# Designing a minibinder for a DUF2293 protein

How can a small helical protein cover exposed hydrophobic side chains while also satisfying the charged groups around them? That is the problem posed by this site on a DUF2293 domain-containing protein from unclassified Acidobacteriota. Its strands and loops display valine, isoleucine and phenylalanine, with arginines and a lysine nearby. Every structure and binding outcome here is a computed prediction rather than a measurement.

Target sequence: MRIARRKRGRPPKFGRPGQVVALTLPEEVVAGLRRIDRDVAWAVVRLYEKEARRTPAAPPEPAVAELVRITERRSLIIVNRAEVSKLPGVTIVPVSATRAFLALAPGLGMSDLELAVSERLDDGIDERERKALTRLRAQVRRWRRDRGLRFHTRAIIEVEDVSIRRRRV

Starting binder sequence: MSEEDKEIARELREKIEIVRKKFAKLVKESENPKLQARVSNFLLDVMEEQVEKVNFGIVWGLLDIALE

Computed backbone of the complex, before any changes:
């Protein structure tokens, strides 16, 4: 009986809500997907995102902050440069014209990031910045509540997924 | 590493060199060139490491971000 435990146990593999799907595909399609990514689920996500960027259909509103993998279990937090202003103790490190990583001053962690965002929201900021920071705070809170994630500050915020159990060659 | 993997790795390394040049420009234009260079070099090192480990999806994900 698990009365004291909430029904949690599905850490977001992709840094966002996911759903388990079972598929049967031709062998050559599976081989092709594995050349894109050894994790077939990631391969499918990558192809979908490329197609979504090419299709003029109304896409979902882009996330203010996302995870980008640097290893099988480690990610960095990226933000859209146009939507996130500088915060005390936080540096935005550009990686492209539109994207940047978050870096934290030495000794700061995710709770300090959330506090900095909350304090900025209490200031007299314009509506666009308020909307972006409100979404950022919500995303940071979701990540902090995810027990499958561990955060490391290494000039940029590194996110480790500690929920993954099985490994395949 | 298979011959197919070696061919893919070669193509990815060409794209990594394009990113290296773009990162050099970012460092030159940065308000904090030391931090920018450290992050840029870290990302380049990650991409090279993941090419060696045949984790091409991770490399493509990083290239997509950096070339966007």
């Amino acid at each position: 009986m698990r009365i004291a435990r909430r029904k949690r146990g599905r850490p977001p593999k992709f840094g966002r809500p996911g759903q388990v799907v079972a598929l049967t595909l031709p062998e050559e399609v599976v081989a092709g997907l594995r050349r894109i990514d050894r994790d077939v689920a990631w391969a499918v996500v990558r192809l979908y995102e490329k197609e979504a960027r090419r299709t003029p259909a109304a896409p979902p509103e882009p996330a203010v902050a996302e995870l980008v993998r640097i290893t099988e279990r480690r990610s960095l937090i990226i933000v859209n440069r146009a939507e996130v202003s500088k915060l005390p103790g936080v540096t935005i490190v550009p990686v492209s014209a539109t994207r940047a990583f978050l870096a934290l001053a030495p000794g700061l962690g995710m709770s300090d990031l959330e506090l900095a965002v909350s304090e900025r929201l209490d200031d007299g900021i314009d509506e666009r910045e308020r909307k972006a920071l409100t979404r950022l705070r919500a995303q940071v809170r979701r990540w902090r509540r995810d027990r499958g994630l561990r955060f490391h500050t290494r000039a940029i915020i590194e996110v480790e997924d500690v929920s993954i159990r099985r490994r395949r060659v | 590493m298979s011959e197919e993997d070696k061919e893919i790795a070669r193509e990815l390394r060409e794209k990594i060199e394009i990113v290296r040049k773009k990162f050099a420009k970012l460092v030159k234009e940065s308000e904090n060139p030391k931090l920018q260079a450290r992050v840029s070099n870290f990302l380049l090192d990650v991409m090279e490491e993941q090419v060696e480990k045949v984790n091409f999806g991770i490399v493509w994900g990083l290239l997509d971000i950096a070339l966007e």

The binder has 68 residues and three helices. Mutations always refer to the binder. Each candidate is made from, and compared with, the best design so far, initially the starting design.

## The strand surface and its borders

Problem: A candidate combines E31→Y and F42→I. Binder E31, in a loop, forms a salt bridge with target K86, while F42 on helix 2 rests against target I70 and I156. Would this be a gain or a loss for predicted binding?

Solution: A large loss, and the binder can no longer be placed reliably. Removing the charge or shrinking the aromatic side chain could each be responsible.

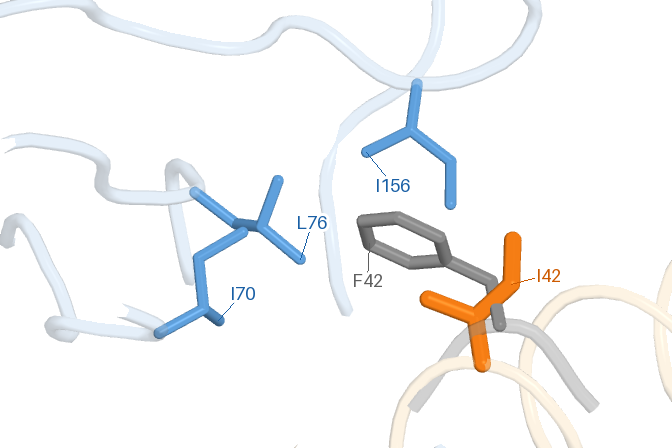
F42→I near target I70, L76 and I156, with the old side chain gray, the new one orange and target residues blue. Only one of the repeated predictions is pictured each time, with dashes for its possible hydrogen bonds; some don't hold up in repeat predictions, and the text doesn't count them.

Problem: Binder L35 on helix 2 contacts target V93, and L62 on helix 3 contacts target V68 and I70. In which direction do L35→V and L62→Y push predicted binding?

Solution: Downward. The valine only grazes target V93 and A155, and the tyrosine lies against target F101 instead of the leucine's partners. One replacement may be too short and the other too bulky for the original fit.

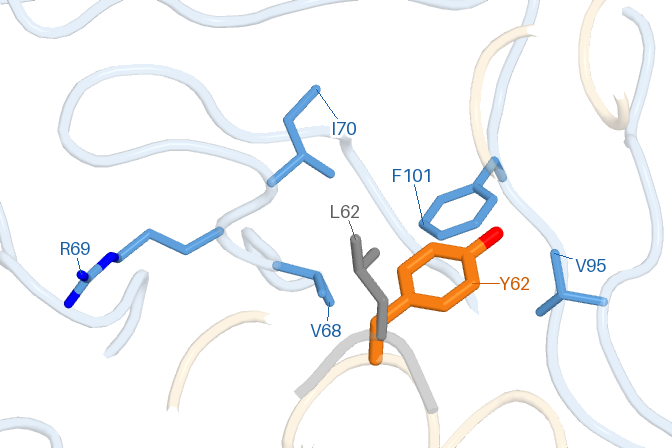
L62→Y among target V68, R69, I70, V95 and F101.

Problem: Binder L43 on helix 2 meets target F101, and I58 on helix 3 lies against target R69, I70 and T71. True or false: L43→S with I58→Y would cost some predicted binding.

Solution: True, a great deal is lost, and no dependable bound arrangement emerges. Serine probably covers the target's phenyl ring poorly, while tyrosine may not fit where isoleucine does.

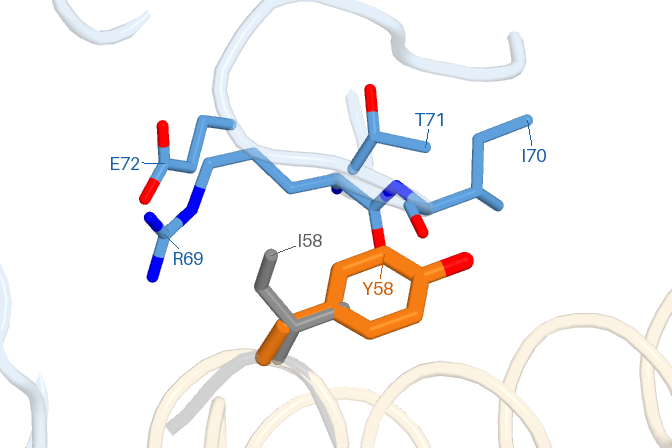
I58→Y overlaid on the earlier pose beside target R69, I70, T71 and E72.

Problem: Binder E4 on helix 1 forms a salt bridge with target R35. Binder Q50 on helix 2 touches target I70 and T71 and hydrogen-bonds to the former's backbone. Do E4→K and Q50→P weaken or strengthen predicted binding?

Solution: They weaken it sharply, leaving the binder's placement uncertain. Lysine may repel the arginine, and proline, which lacks a backbone amide hydrogen, may disrupt helix 2.

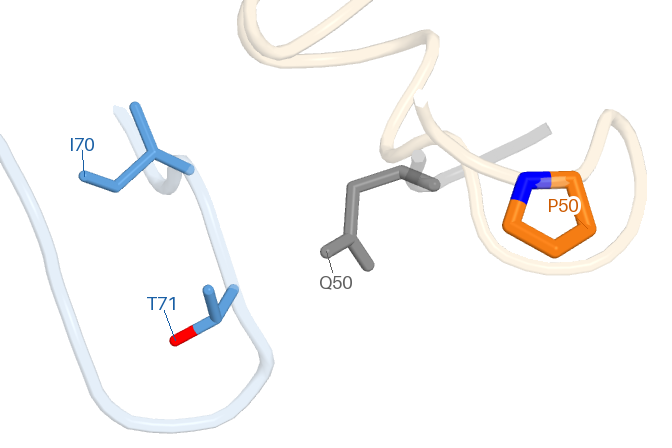
Q50→P overlaid on the earlier pose beside target I70 and T71.

Problem: A candidate carries E4→K, K53→L and A66→G. Binder E4 pairs with target R35, the backbone of K53 on helix 2 hydrogen-bonds to target R38, and A66 on helix 3 brushes target V95 and S96. What happens to binding?

Solution: It is predicted to fall steeply, with no trustworthy pose. Charge reversal is again a suspect, though it is never tested alone, and glycine could also loosen helix 3.

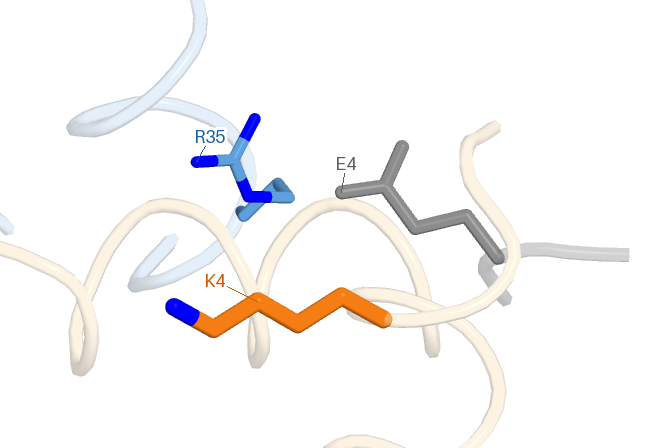
E4→K overlaid on the earlier pose beside target R35.

## Around target I70

Problem: Binder V46 on helix 2 sits against target I70, and G61 on helix 3 scarcely reaches target V68. Would V46→D with G61→I be a gain or a loss for predicted binding?

Solution: A large loss, with the complex too uncertain to read contacts from. Burying aspartate against a hydrophobic side chain is probably costly, and isoleucine may need room that the glycine position lacks.

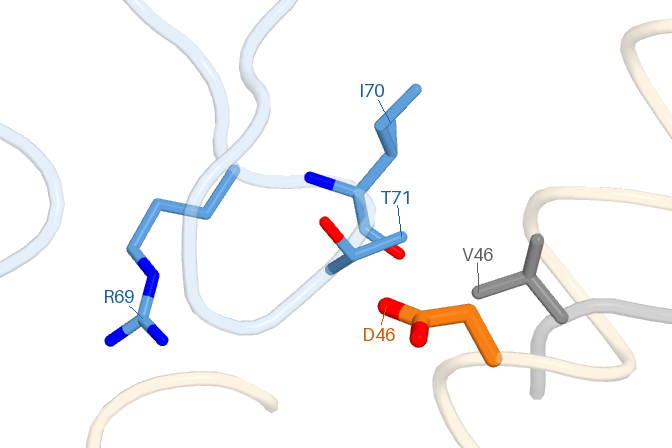
V46→D near target R69, I70 and T71.

Problem: On helix 3, binder I58 contacts target R69, I70 and T71, while G61 skims target V68. In which direction do I58→V and G61→S push predicted binding?

Solution: Far downward. Valine keeps target R69 and I70 but loses T71, and serine finds no lasting partner. The missing methyl group may matter, or binder position 61 may resist even a small side chain.

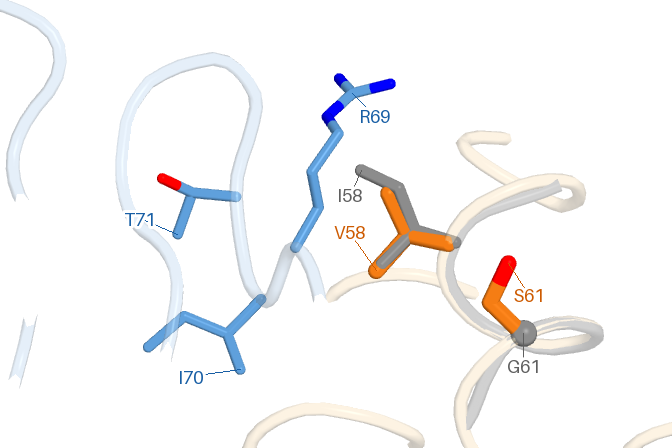
I58→V and G61→S near target R69, I70 and T71, with the old binder overlaid on the new pose.

Problem: Binder I58 lies along target R69, I70 and T71, and the binder's terminal E68 rests on target R99, forming a salt bridge. True or false: I58→Y with E68→V would cost some predicted binding.

Solution: True, and the cost is heavy, with no reliable placement. Valine cannot form the salt bridge, and tyrosine may again crowd the isoleucine's site.

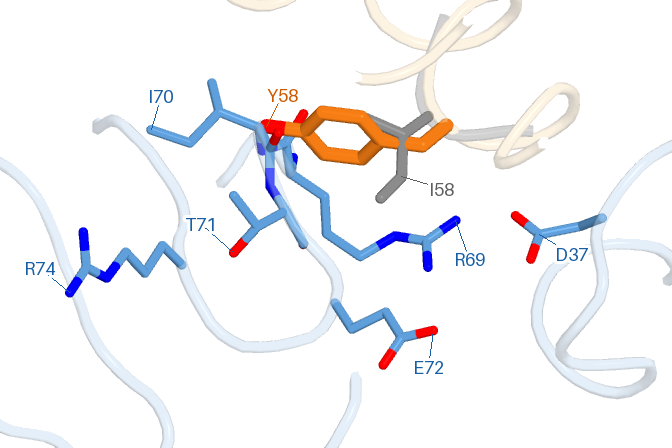
I58→Y overlaid on the earlier pose near target D37, R69, I70, T71, E72 and R74.

Problem: Binder F42 contacts target I70 and I156, while binder V54, in a loop, lightly touches target R38. Do F42→Y and V54→E weaken or strengthen predicted binding?

Solution: They strengthen it, and both are carried forward. Tyrosine stays against target I70, though no longer I156, and glutamate only brushes target R38. These contacts do not explain the gain, but a hydroxyl on the retained ring or a negative charge near the arginine might help.

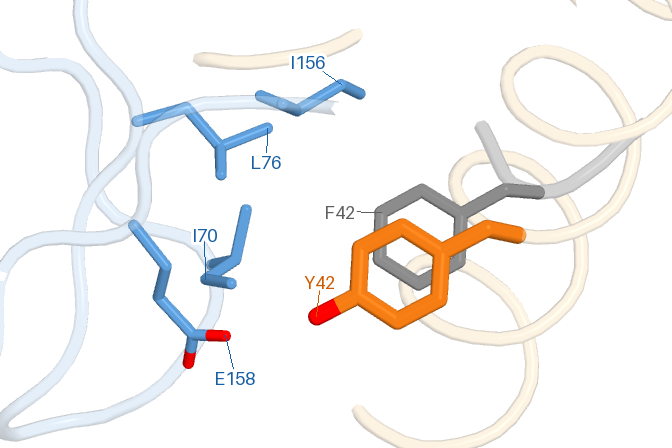
F42→Y among target I70, L76, I156 and E158.

## The polar rim and nearby surface

Problem: The backbone of binder K53 hydrogen-bonds to target R38, and binder E68 pairs with target R99. What happens to binding with K53→E and E68→L?

Solution: It is expected to go down. The new glutamate has no stable contact, and leucine merely grazes target R53, S96 and T98. Binder Q50 gains packing against target I70 and T71, apparently too little to offset the lost polar interactions.

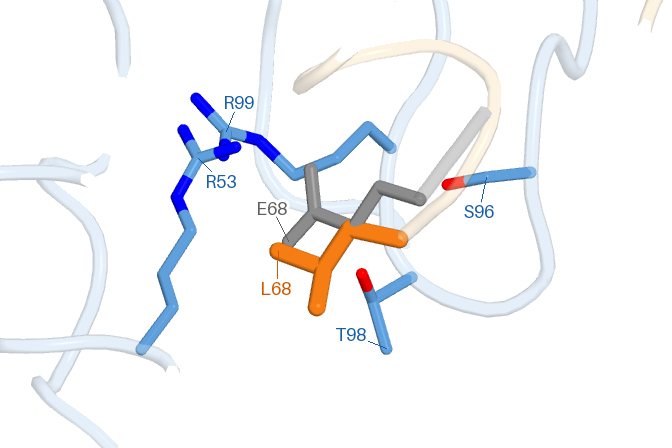
E68→L near target R53, S96, T98 and R99.

Problem: Binder D5 on helix 1 has no consistent target partner, and binder Q50 only brushes target I70 and T71 in the best design so far. Would D5→G with Q50→H be a gain or a loss for predicted binding?

Solution: A large loss. Histidine hydrogen-bonds to the backbone of target I70 and glycine remains unengaged, so the contacts leave this unexplained. Glycine might destabilize helix 1.

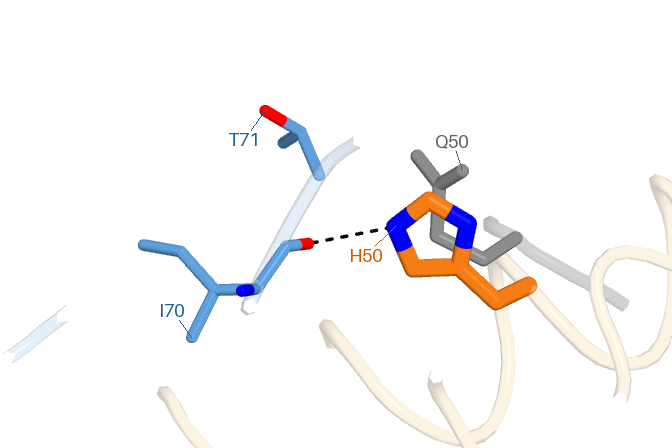
Q50→H beside target I70 and T71.

Problem: Neither binder K22 on helix 1 nor binder N32 in the following loop holds a contact with the target. In which direction do K22→R and N32→D push predicted binding?

Solution: Upward, and both are kept. Neither new residue engages the target steadily, but binder D64 gains a salt bridge with target R46. The benefit may be indirect, perhaps through a small adjustment of the helices.

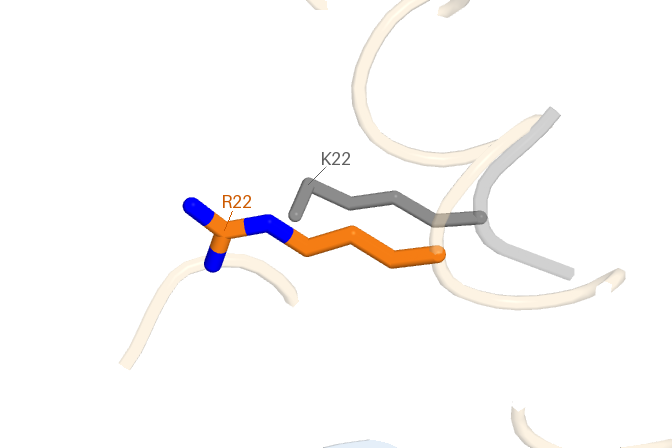
K22→R, with no target residue close enough to be drawn.

## Helix 3 and its neighbors

Problem: Binder F23 on helix 1 covers target V95. On helix 3, I58 meets target R69, I70 and T71, and L62 meets target V68 and I70. True or false: F23→M, I58→N and L62→Y together would cost some predicted binding.

Solution: True, much is lost, and no convincing pose remains. Changing the shape or polarity of these hydrophobic residues probably spoils the fit, though their effects cannot be separated.

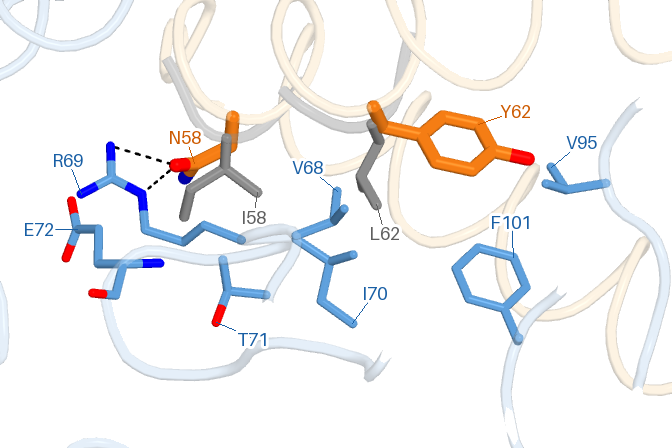
I58→N and L62→Y near target V68, R69, I70, T71, E72, V95 and F101.

Problem: Binder L43 contacts target F101, and D64 on helix 3 forms salt bridges with target R46 and R53. Do L43→Q and D64→Q weaken or strengthen predicted binding?

Solution: They weaken it greatly, and the binder's position becomes uncertain. Glutamine is plausibly too polar to replace leucine and, being neutral, cannot reproduce aspartate's charge pairing.

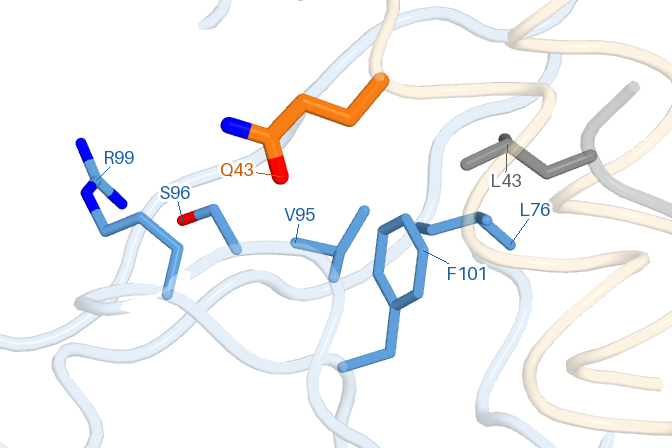
L43→Q overlaid on the earlier pose near target L76, V95, S96, R99 and F101.

Problem: Early in helix 3, binder F56 grazes target I36, and I58 lies against target R69, I70 and T71. What happens to binding with F56→L and I58→P?

Solution: It is predicted to drop sharply, without a reliable bound arrangement. Proline may fail to reproduce isoleucine's fit, as suspected for the other replacements there, although losing the phenyl ring could contribute.

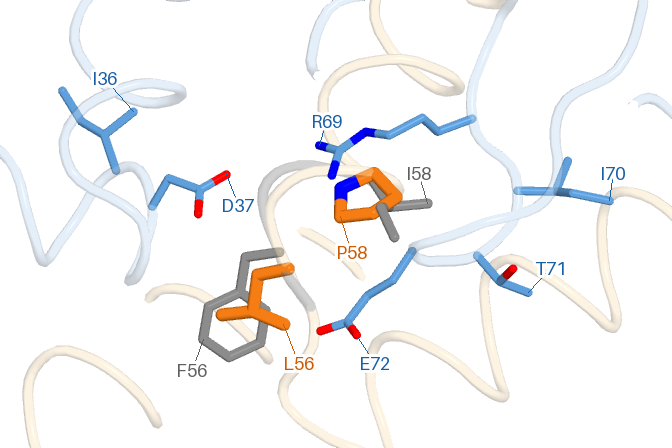
I58→P and F56→L overlaid on the earlier pose near target I36, D37, R69, I70, T71 and E72.

## Along helices 1 and 2

Problem: Binder V46 touches target I70, whereas binder K21 on helix 1 and binder R38 on helix 2 have no regular target partners. Would K21→P, R38→Q and V46→I be a gain or a loss for predicted binding?

Solution: A gain, and all three are carried forward. Isoleucine keeps the contact with target I70, proline and glutamine stay unengaged, and binder K53 loses its backbone hydrogen bond to target R38. The larger hydrophobic side chain may fill space better, but cannot be credited alone.

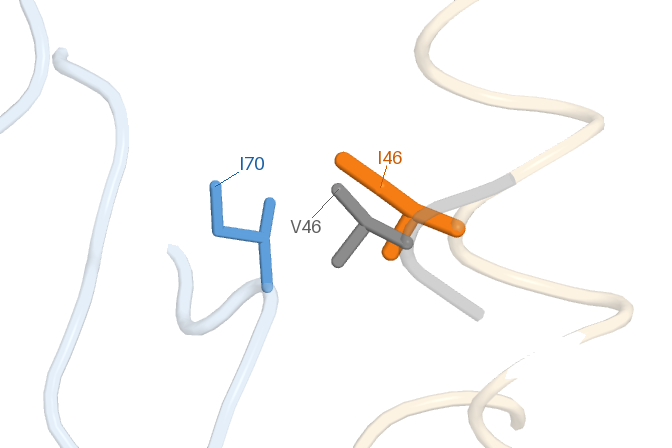
V46→I beside target I70.

Problem: On helix 1, binder F23 contacts target V95, and L26 contacts target P94 and V95. Binder D64 rests against target R53 in a salt bridge. In which direction do F23→L, L26→D and D64→P push predicted binding?

Solution: Far downward, and the binder shifts. Leucine only skims target V95, aspartate target P94 and V95, and proline target A57. Binder I65 and E68 lose their packing against target V95 and R99, respectively. New salt bridges join binder E4 to target R54 and binder D5 to target R53, and binder I8 meets target R54. These apparently cannot make up for poorer hydrophobic coverage and a possibly distorted helix 3.

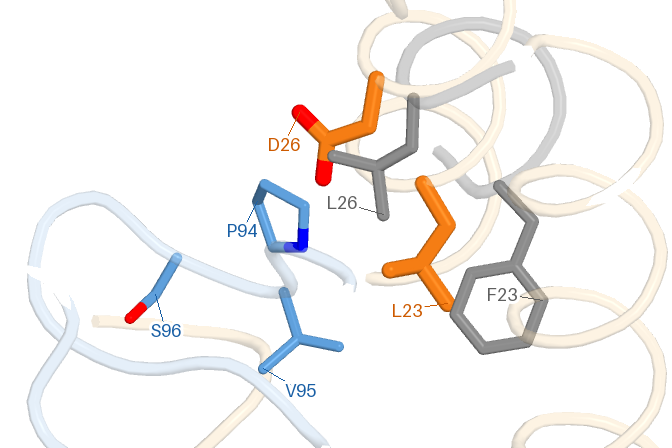
L26→D and F23→L near target P94, V95 and S96.

Problem: Binder E14 on helix 1 and D45 and E48 on helix 2 make no sustained target contact. True or false: E14→K, D45→E and E48→L would cost some predicted binding.

Solution: False; it stays about the same, and the mutations are not kept. Binder K53 regains its backbone hydrogen bond to target R38, while binder I65 loses its packing against target R99. The new residues remain unengaged, which may explain the tolerance.

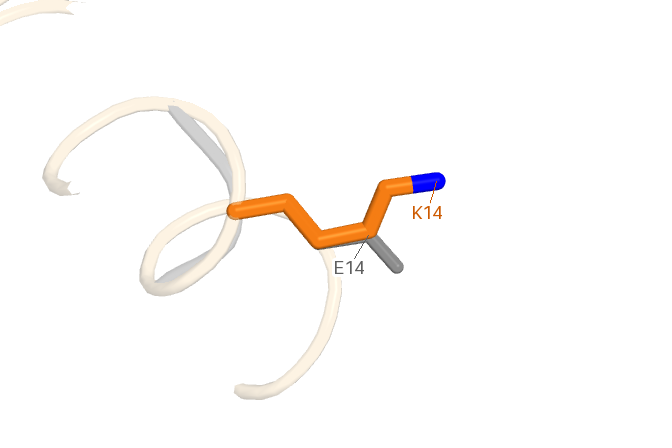
E14→K, with the old binder overlaid on the new pose and no target residue close enough to be drawn.

## The whole interface

The overall best design carries K21→P, K22→R, N32→D, R38→Q, F42→Y, V46→I and V54→E. It is predicted to bind far better than the start, with a confidently modelled interface.

Final binder sequence: MSEEDKEIARELREKIEIVRPRFAKLVKESEDPKLQAQVSNYLLDIMEEQVEKENFGIVWGLLDIALE

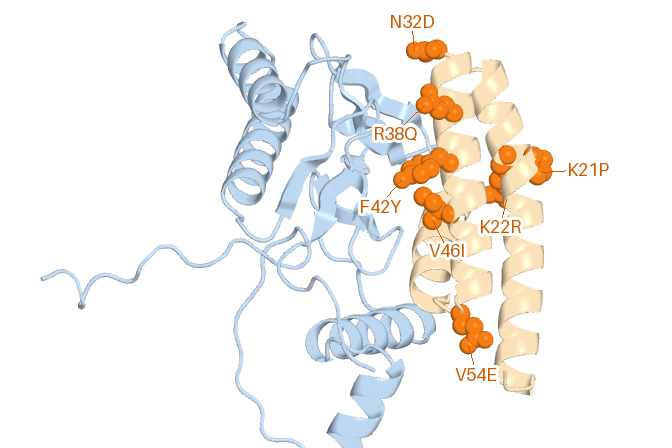
The final complex, with the target pale blue, the binder pale orange and side chains that differ from the start as orange spheres.

The predictions favor a closely fitted hydrophobic center. Binder Y42, I46, I58 and L62 surround target I70, and the tyrosine also hydrogen-bonds to target E158 in the final model. This suggests an aromatic ring at binder position 42 and branched aliphatic side chains at 46, 58 and 62. Binder F23, L26, L35, V39, L43 and I65 extend the nonpolar cover across target V68, I78, V93, P94, V95, F101 and I156.

At the rim, the predictions favor acidic side chains: binder E31, D64 and E68 pair with target K86, R53 and R99, respectively. Binder Q36 adds a hydrogen bond to the backbone of target P94.

Because mutations always come in groups, lessons about single positions remain inferences. The predictions argue against replacing binder I58, enlarging G61, putting tyrosine at 62 or polar residues at 43 and 46, removing the rim's acids, and placing proline at helical contact positions. They favor modest changes that preserve both the hydrophobic fit and the charge pairing around it.